Substitutions in an antibody Fv directed at a DUF7660 domain-containing protein

The target was a DUF7660 domain-containing protein from the Terrabacteria group: MLRGRDQVLDALDELLAELRAYAAWENSTLETFLDAFAALLGSIENAYVNSGRPVPDDAWAVVADAVRGARFYE

The starting binder was an antibody Fv: VH: EVQLVQSGAEVKKPGASVKVSCKASGYISPKRRMHWVRQAPGQGLEWIGGIIPAYGKTYYRRKFQGRVTMTADTSTSTVYMELSSLRSEDTAVYYCARLPPPVGIGPDGVDYWGQGTLVTVSS VL: DVQVTQSPSSLSASVGDRVTITCRSSQSLEIWLGYNGLSWYLHKPGKAPQLLIYDASNRASGVPDRFSGSGSGTDFTLTISSLQPEDFATYYCLQRYSPEATFGQGTKVEIK

Modelled complex:
């Protein structure tokens, strides 16, 4: 059993619920979302540092944050 | 070193259309939104809309929906804003700009603004 | 439909004064990891607007440390700790929480 995986599944469920409710995201097409997700994952340490937060040592938590952030990241 | 250079001032009659251009003189990512903002005489800044050049995705303020069209030519690093059915209250300085994203500021820690384009609508 | 309202609409101040401008949003601007989609701009006649603060509290590159931003959620403040002659301008907050960005109505800072 992959420990911590539910964090990513929960983030995806949240985003799916938003899409079904026609939420207005900055990155609301598949291409813009995937570009943002890749860019964010590549530099997400900076987001934690700049917000005064420790970088999680749980990779599932980091990916979940990146999934949520990909809605808005440029 | 990036500069946004806009087309020159325009004088238009009511009912006409205007198309303002904005060209980047250095590298600027086509995957990030370019915005249009105006300021009428004696008024504050007003956001009009934006476009992500690489995807052609547009965002229009509701009050301009149906009168504004934004387009991009990524081969020339140029974006355009066309405003139709002009009225005297559309007289303003129009700016193109990179505004801060919803999170962060972008790689250089600054935003970029064009020099502004005066559009005058008078009979 | 996110609205932001500035207070005051104008103020008169002298060089050296501490100036405080507020921006209130109709809904929370907290987006992700505690970031708030709120920026502050300075605008002088005949010039393009200049970014001062992004993410509510971060100074943009080249902005003097007398400018500071604070607040989260719905209430935000721009402070100029010691007003300089070049700071007489109109100041705007900008929200980027929603895809339709919104400027505040502006606060004009005038010489007393």
């Amino acid at each position: 059993m992959l420990r911590g995986r539910d964090q990513v599944l929960d983030a995806l469920d949240e985003l799916l619920a938003e899409l079904r409710a026609y939420a207005a995201w900055e990155n609301s097409t598949l291409e813009t979302f995937l570009d943002a997700f890749a860019a964010l994952l590549g530099s997400i340490e900076n987001a934690y540092v700049n917000s005064g937060r420790p970088v999680p040592d749980d990779a599932w938590a980091v990916v979940a944050d990146a999934v949520r952030g990909a809605r808005f990241y440029e | 070193e990036v500069q946004l250079v806009q087309s020159g001032a325009e004088v238009k009659k009511p009912g006409a259309s205007v198309k303002v251009s904005c060209k980047a003189s250095g590298y600027i990512s086509p995957k990030r939104r370019m915005h249009w903002v105006r300021q009428a005489p004696g008024q504050g800044l007003e956001w009009i809309g934006g476009i992500i050049p690489a995807y052609g995705k547009t965002y229009y303020r509701r009050k301009f929906q149906g009168r504004v069209t934004m387009t991009a030519d990524t081969s020339t690093s140029t974006v355009y804003m066309e405003l139709s059915s002009l009225r005297s209250e559309d007289t303003a300085v129009y700016y193109c700009a990179r505004l801060p994203p919803p999170v962060g500021i972008g790689p250089d820690g600054v935003d970029y603004w064009g020099q502004g384009t005066l559009v005058t609508v008078s009979s | 439909d996110v609205q932001v309202t500035q207070s005051p609409s104008s103020l008169s101040a002298s060089v050296g004064d501490r100036v405080t401008i507020t921006c209130r949003s109709s809904q929370s601007l907290e987006i992700w990891l505690g970031y708030n989609g709120l920026s502050w701009y300075l605008h002088k006649p005949g010039k393009a607007p200049q970014l001062l603060i992004y993410d509510a509290s971060n100074r943009a590159s080249g902005v003097p440390d007398r400018f500071s931003g604070s607040g989260s959620g719905t209430d935000f403040t721009l402070t100029i700790s010691s007003l300089q002659p070049e700071d007489f301008a109109t100041y705007y907050c900008l929200q980027r929480y929603s895809p339709e960005a919104t400027f505040g109505q502006g606060t004009k800072v005038e010489i007393k």

All structures and binding outcomes described here were computed, and none was measured experimentally. Binder residues are marked HC (heavy chain) or LC (light chain), and unmarked residues belong to the target. Numbering is sequential along each chain, following no antibody scheme.

The site comprised a helical face and a largely acidic region. CDR-L1 covered the helical face, including Leu40, Ile44, Ala47, Tyr48 and Phe72. In the acidic region, salt bridges joined HC Lys31 to Asp35, HC Arg33 to Glu26, and LC Arg96 to Glu26 and the C-terminal Glu74. Each variant was made from, and compared with, the best design so far, termed the template.

(1) HC P102L replaced a CDR-H3 proline that rested against Glu26, Phe72 and Glu74. Its predicted effect on binding was favorable, and the variant became the template. The leucine kept the Phe72 contact and formed a backbone hydrogen bond to Glu74, while LC Ser98 gained hydrogen bonds to Glu26. Leucine has the amide hydrogen that proline lacks and a freer backbone, either of which may have helped.

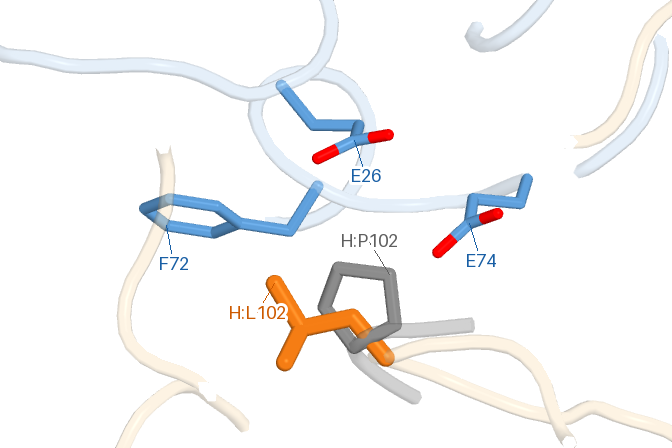
HC P102L is shown with Glu26, Phe72 and Glu74, with the old side chain in gray, the new in orange and target residues in blue. Only one of the repeated predictions is pictured each time, with dashes for its possible hydrogen bonds; the text follows the consensus of the predictions, so the two can differ.

(2) LC W32I replaced a CDR-L1 tryptophan that lay among Leu40, Ile44, Ala47, Asp65, Arg68 and Gly69 and hydrogen-bonded to the Asp65 backbone. The computed outcome was a loss of binding, and the template was retained. Isoleucine reached only Arg68 and Gly69. It was probably too small to span the space between the helices, and it had no counterpart to the indole NH.

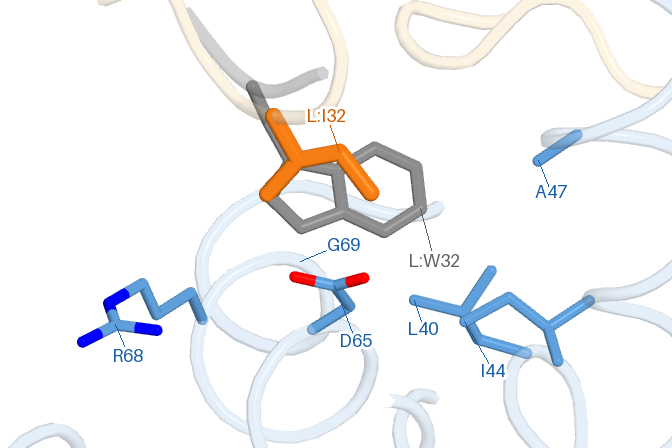
LC W32I is shown with Leu40, Ile44, Ala47, Asp65, Arg68 and Gly69.

(3) HC G104P altered a CDR-H3 glycine that grazed Asn50, and LC Y97R a CDR-L3 tyrosine without lasting target contact. Together they were predicted to help binding, and both were carried forward. Neither new residue engaged the target appreciably, but LC Tyr35 settled against Ala47 and Ser51 and hydrogen-bonded to the Ala47 backbone. Proline may have stiffened the loop usefully, although the two contributions could not be separated.

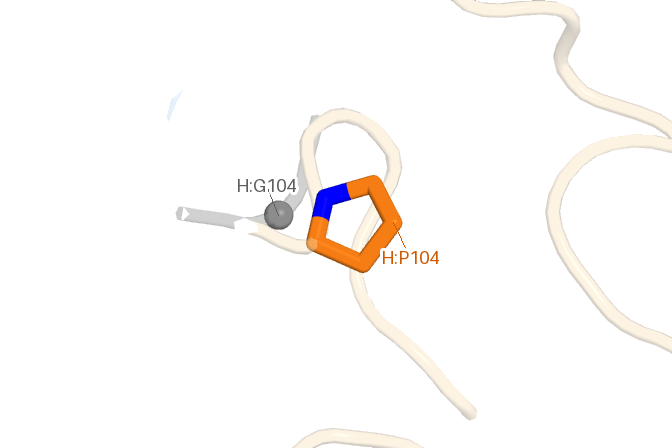
HC G104P is shown, with no target residue near enough to be drawn.

(4) LC W32D and LC Y35V replaced the tryptophan between the helices and the CDR-L1 tyrosine on Ala47 and Ser51. The pair lowered predicted affinity sharply and was discarded. The binder could not be placed reliably, so no new contacts could be assigned. Removing both aromatic rings and bringing a carboxylate toward a hydrophobic patch beside Asp65 plausibly undermined the whole loop's fit.

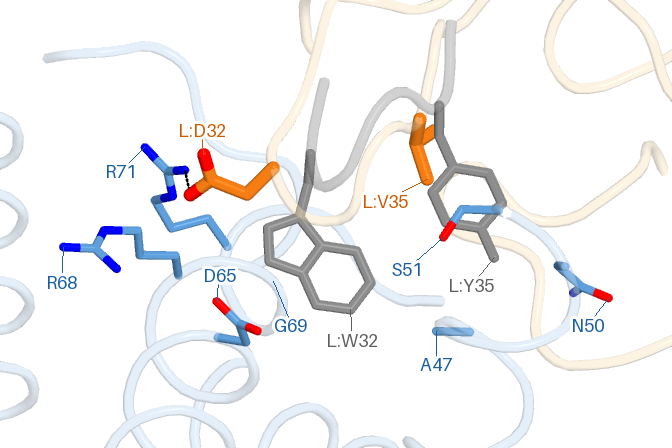
LC W32D and LC Y35V are shown with Ala47, Asn50, Ser51, Asp65, Arg68, Gly69 and Arg71.

(5) HC L102I changed the leucine that met Phe72 and Glu74, and HC G106E a CDR-H3 glycine at the margin of Asn50. Their modelled effect was about neutral, so the template stood. Isoleucine kept the backbone bond to Glu74 but left Phe72, while the glutamate hydrogen-bonded to Asn46. LC Arg96 also lost its salt bridge to Glu26, and these gains and losses may have cancelled.

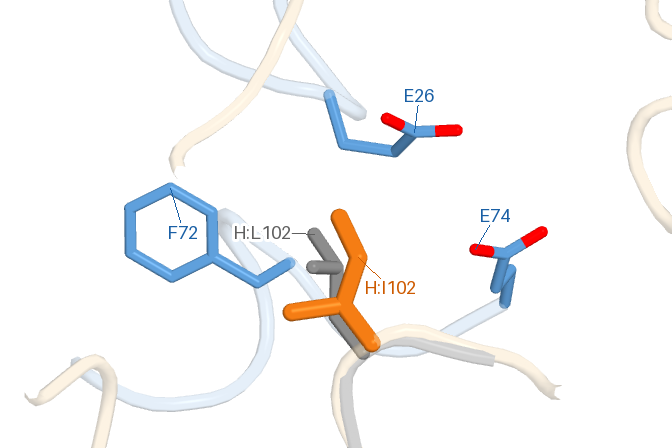
HC L102I is shown with Glu26, Phe72 and Glu74.

(6) HC Y55F and HC K57D both lay in CDR-H2. The tyrosine had covered Glu31, Thr32 and Asp35, hydrogen-bonding to the last, and the lysine had bonded to Ser28. The predicted outcome was a gain in binding, and both edits entered the template. Phenylalanine covered the same residues without the hydrogen bond, and aspartate only brushed Glu26 and Thr29. Elsewhere, HC Arg33 gained a bond to the Glu26 backbone and LC Pro99 met Trp25. The benefit may therefore have been indirect, and could not be assigned to either edit.

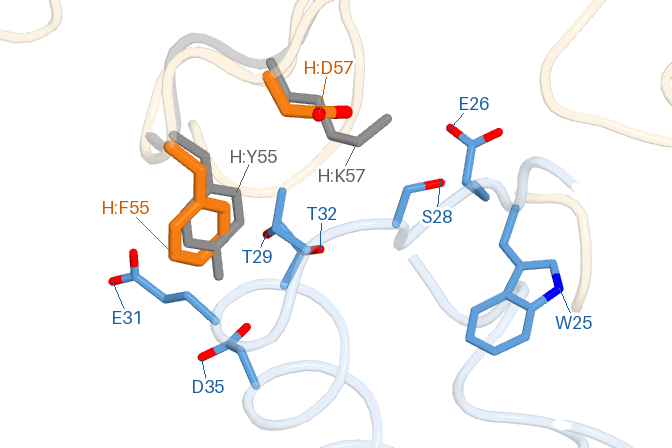
HC Y55F and HC K57D are shown with Trp25, Glu26, Ser28, Thr29, Glu31, Thr32 and Asp35.

(7) LC I31Y enlarged a CDR-L1 residue that leaned on Phe72. It was predicted to hinder binding severely and was not kept. Tyrosine still touched Phe72, and the backbone bond from HC Leu102 to Glu74 gave way to one from HC Arg33. The ring may have crowded this region, but the contacts did not explain so large a loss.

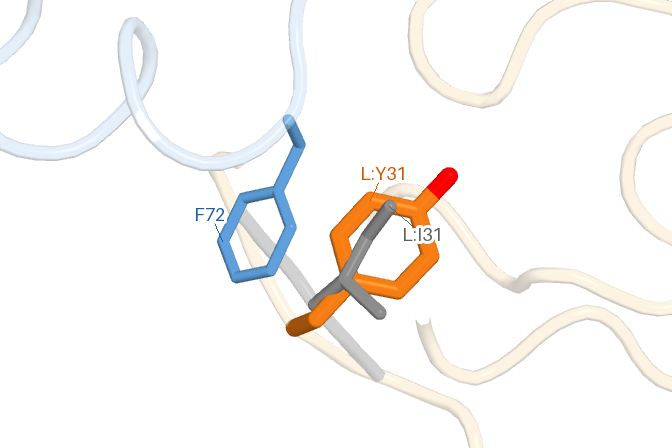
LC I31Y is shown with Phe72.

(8) LC W32Y changed the tryptophan between the helices, and LC L33Q its neighbor, which lay against Tyr48 and Arg53 and bonded to Arg53 through its backbone. These edits greatly lowered computed affinity, leaving the template unchanged. Tyrosine preserved the bond to the Asp65 backbone but lost Leu40, Ile44 and Ala47. Glutamine hydrogen-bonded to Arg53 and Asp65 but left Tyr48. Polar bonds apparently could not replace hydrophobic burial on this face.

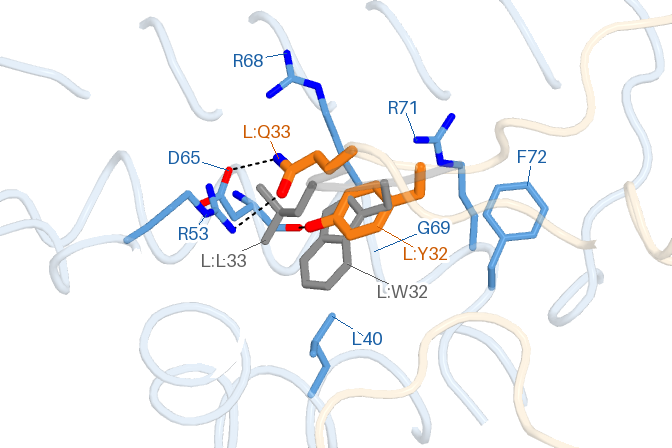
LC W32Y and LC L33Q are shown with Leu40, Arg53, Asp65, Arg68, Gly69, Arg71 and Phe72.

(9) HC F55G removed the ring that covered Glu31, Thr32 and Asp35. The predicted effect was roughly neutral, and the template kept phenylalanine. Glycine made no persistent contact, and HC Lys31 no longer lay closely against Asp35. The ring probably contributed little on this polar surface.

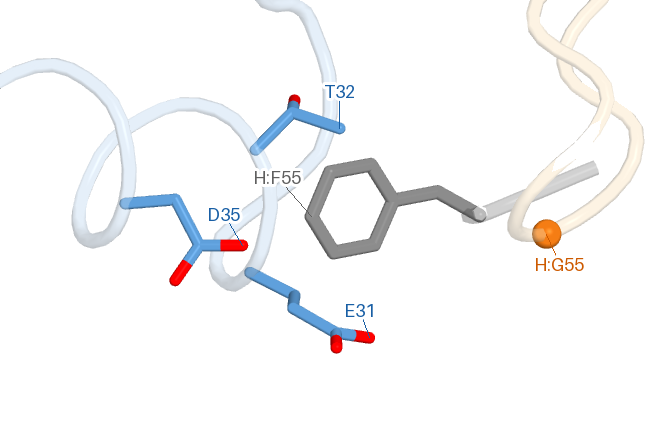
HC F55G is shown with Glu31, Thr32 and Asp35.

(10) HC I105P replaced a CDR-H3 isoleucine that contacted Ser43, Asn46, Ala47 and Tyr73 and made a backbone hydrogen bond to Asn50. The modelled outcome was a loss of binding, and the variant was set aside. Proline held none of these contacts, and HC Leu102 withdrew from Glu26 and Phe72. A proline directly after HC Pro104 probably reshaped the loop, besides removing an amide hydrogen and a branched side chain.

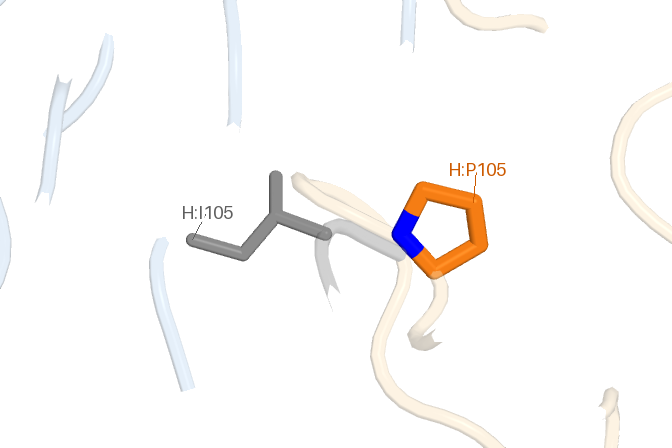
HC I105P is shown with the old binder superposed on the new pose and no target residue near enough to be drawn.

(11) HC V103Y enlarged a CDR-H3 valine touching Tyr73, and LC P99L replaced a CDR-L3 proline on Ala24 and Trp25. The combination strongly hindered predicted binding and was rejected. Tyrosine added Gly69 and Phe72 to its contacts and leucine added Glu26, but LC Ile31 lost Phe72, HC Leu102 lost Glu26, and LC Ser98 lost its bond to the Glu26 backbone. The larger side chains seem to have displaced their neighbors, though neither was tested alone.

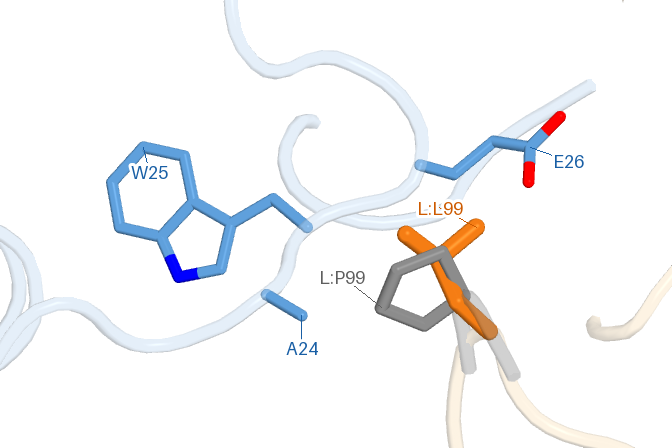
LC P99L is shown with Ala24, Trp25 and Glu26.

(12) HC D57R reversed the charge of a residue skirting Glu26 and Thr29, and LC Y35L replaced the tyrosine that touched Ser51 and bonded to the Ala47 backbone. Together they lowered expected affinity steeply, and neither was kept. Arginine hydrogen-bonded to Ser28, whereas leucine found no stable contact. The bonds from HC Arg33 to the Glu26 backbone and from HC Leu102 to Glu74 also disappeared, suggesting a disturbance beyond the edited positions.

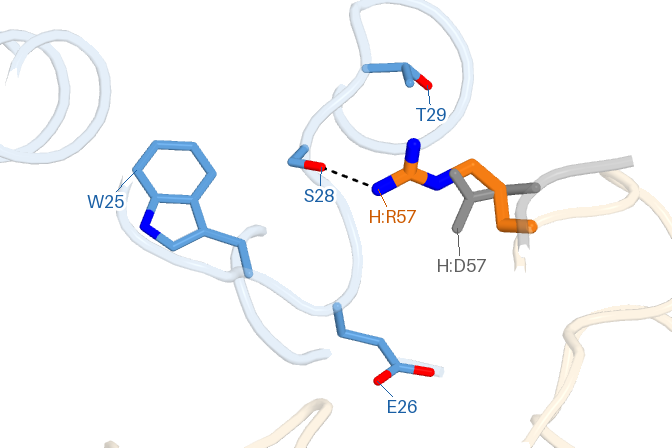
HC D57R is shown with Trp25, Glu26, Ser28 and Thr29.

(13) HC I105L changed the isoleucine beside Ser43, Asn46, Ala47 and Tyr73, and LC Y35F removed the hydroxyl of the tyrosine at Ala47 and Ser51. Their predicted effect was detrimental, and the template was retained. Both new side chains stayed against the target, but the HC 105 backbone bond to Asn50 and the LC 35 bond to Ala47 were gone. Either loss might account for the result.

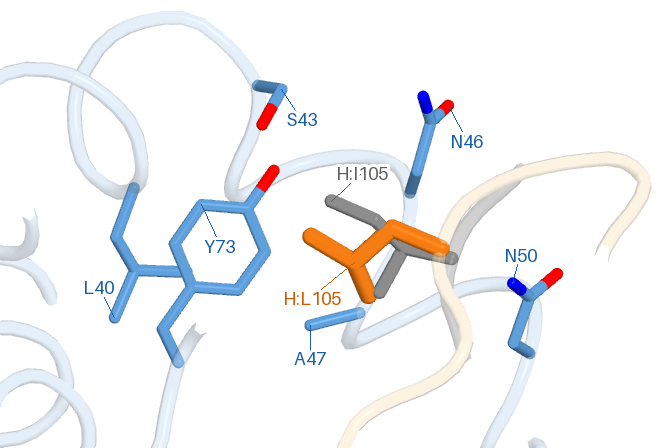
HC I105L is shown with Leu40, Ser43, Asn46, Ala47, Asn50 and Tyr73.

(14) LC Y35L alone replaced the tyrosine at Ala47 and Ser51. The computed outcome was a loss of binding, so tyrosine remained. Leucine again failed to engage the target, probably for want of reach and a hydroxyl, and HC Leu102 again lost its bond to Glu74. The decline was smaller than in variant 12, implying that HC D57R had carried a cost of its own there.

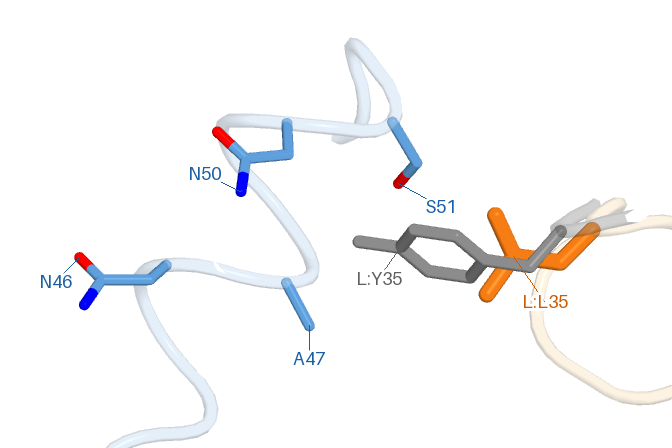
LC Y35L is shown with Asn46, Ala47, Asn50 and Ser51.

(15) LC L33Y put an aromatic ring in place of the leucine against Tyr48 and Arg53. It was predicted to hinder binding and was not adopted. Tyrosine touched both residues but lost the backbone bond to Arg53. LC Tyr35 also lost its hold on Ala47 and Ser51, and HC Pro104 a backbone bond to Asn50, suggesting that the ring shifted the surrounding loops.

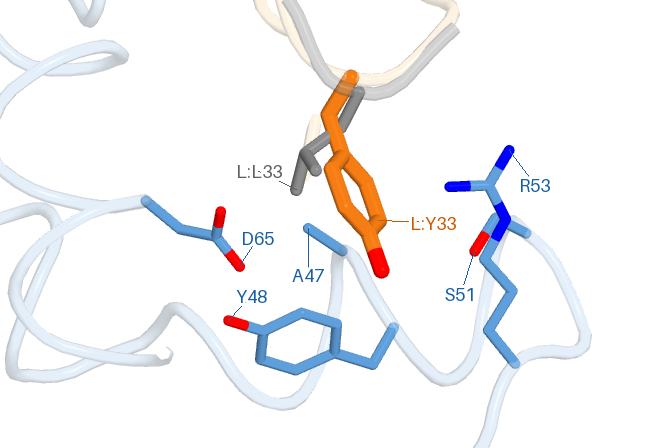
LC L33Y is shown with Ala47, Tyr48, Ser51, Arg53 and Asp65.

(16) LC L33E replaced the same leucine at Tyr48 and Arg53, and LC P99V the proline on Ala24 and Trp25. The pair lowered modelled affinity, and the template stood. Valine kept the proline's contacts. Glutamate formed a salt bridge with Arg53, but left Tyr48 and sat near the like-charged Asp65. LC Tyr35 and HC Pro104 lost the same contacts as in variants 8 and 15, which suggested that leucine's shape helped to seat these loops, although a cost from the valine could not be excluded.

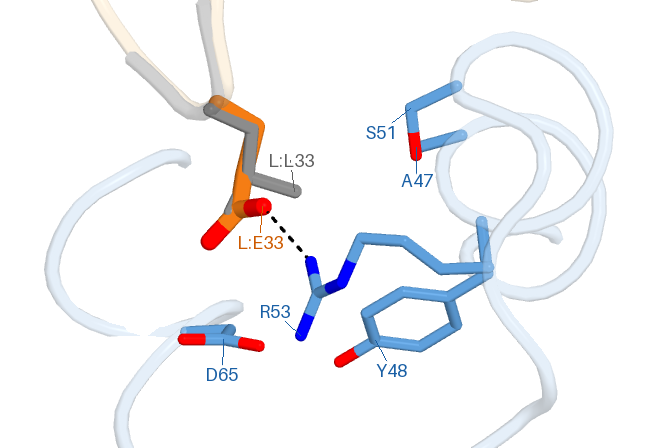
LC L33E is shown with Ala47, Tyr48, Ser51, Arg53 and Asp65.

The best design overall was variant 6, carrying HC Y55F, HC K57D, HC P102L, HC G104P and LC Y97R. It was predicted to bind far better than the starting Fv, with a confidently modelled interface.

Its sequence was: VH: EVQLVQSGAEVKKPGASVKVSCKASGYISPKRRMHWVRQAPGQGLEWIGGIIPAFGDTYYRRKFQGRVTMTADTSTSTVYMELSSLRSEDTAVYYCARLPPLVPIGPDGVDYWGQGTLVTVSS VL: DVQVTQSPSSLSASVGDRVTITCRSSQSLEIWLGYNGLSWYLHKPGKAPQLLIYDASNRASGVPDRFSGSGSGTDFTLTISSLQPEDFATYYCLQRRSPEATFGQGTKVEIK

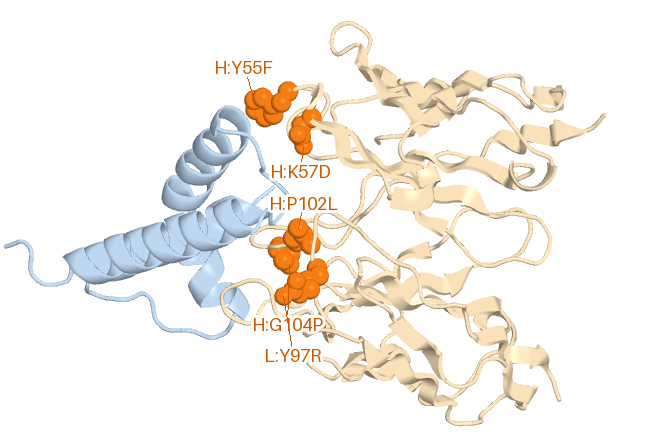
The final complex is shown with the target in pale blue, the binder in pale orange and the side chains that differ from the start as orange spheres.

On the helical face, the predictions favored a closely fitted, largely hydrophobic CDR-L1: tryptophan at LC 32 to reach Leu40, Ile44 and Ala47, leucine at LC 33 against Tyr48 and Arg53, tyrosine at LC 35 to bond to the Ala47 backbone, and isoleucine rather than tyrosine at LC 31 beside Phe72. In CDR-H3 they favored an aliphatic residue at HC 102 whose backbone could bond to Glu74, and isoleucine at HC 105 with its backbone bonded to Asn50. The best design also kept HC Lys31, HC Arg33 and LC Arg96 paired with the acidic region, although these were never varied. HC Pro104, LC Arg97 and HC Asp57 were favored only within paired edits, and the ring at HC 55 appeared dispensable.

The predictions disfavored smaller or charged residues at LC 32, polar or aromatic replacements at LC 33, proline at HC 105, added bulk at HC 103 and LC 99 together, and probably arginine at HC 57. New hydrogen bonds or salt bridges generally did not compensate for disturbing the hydrophobic fit and backbone bonds already in place.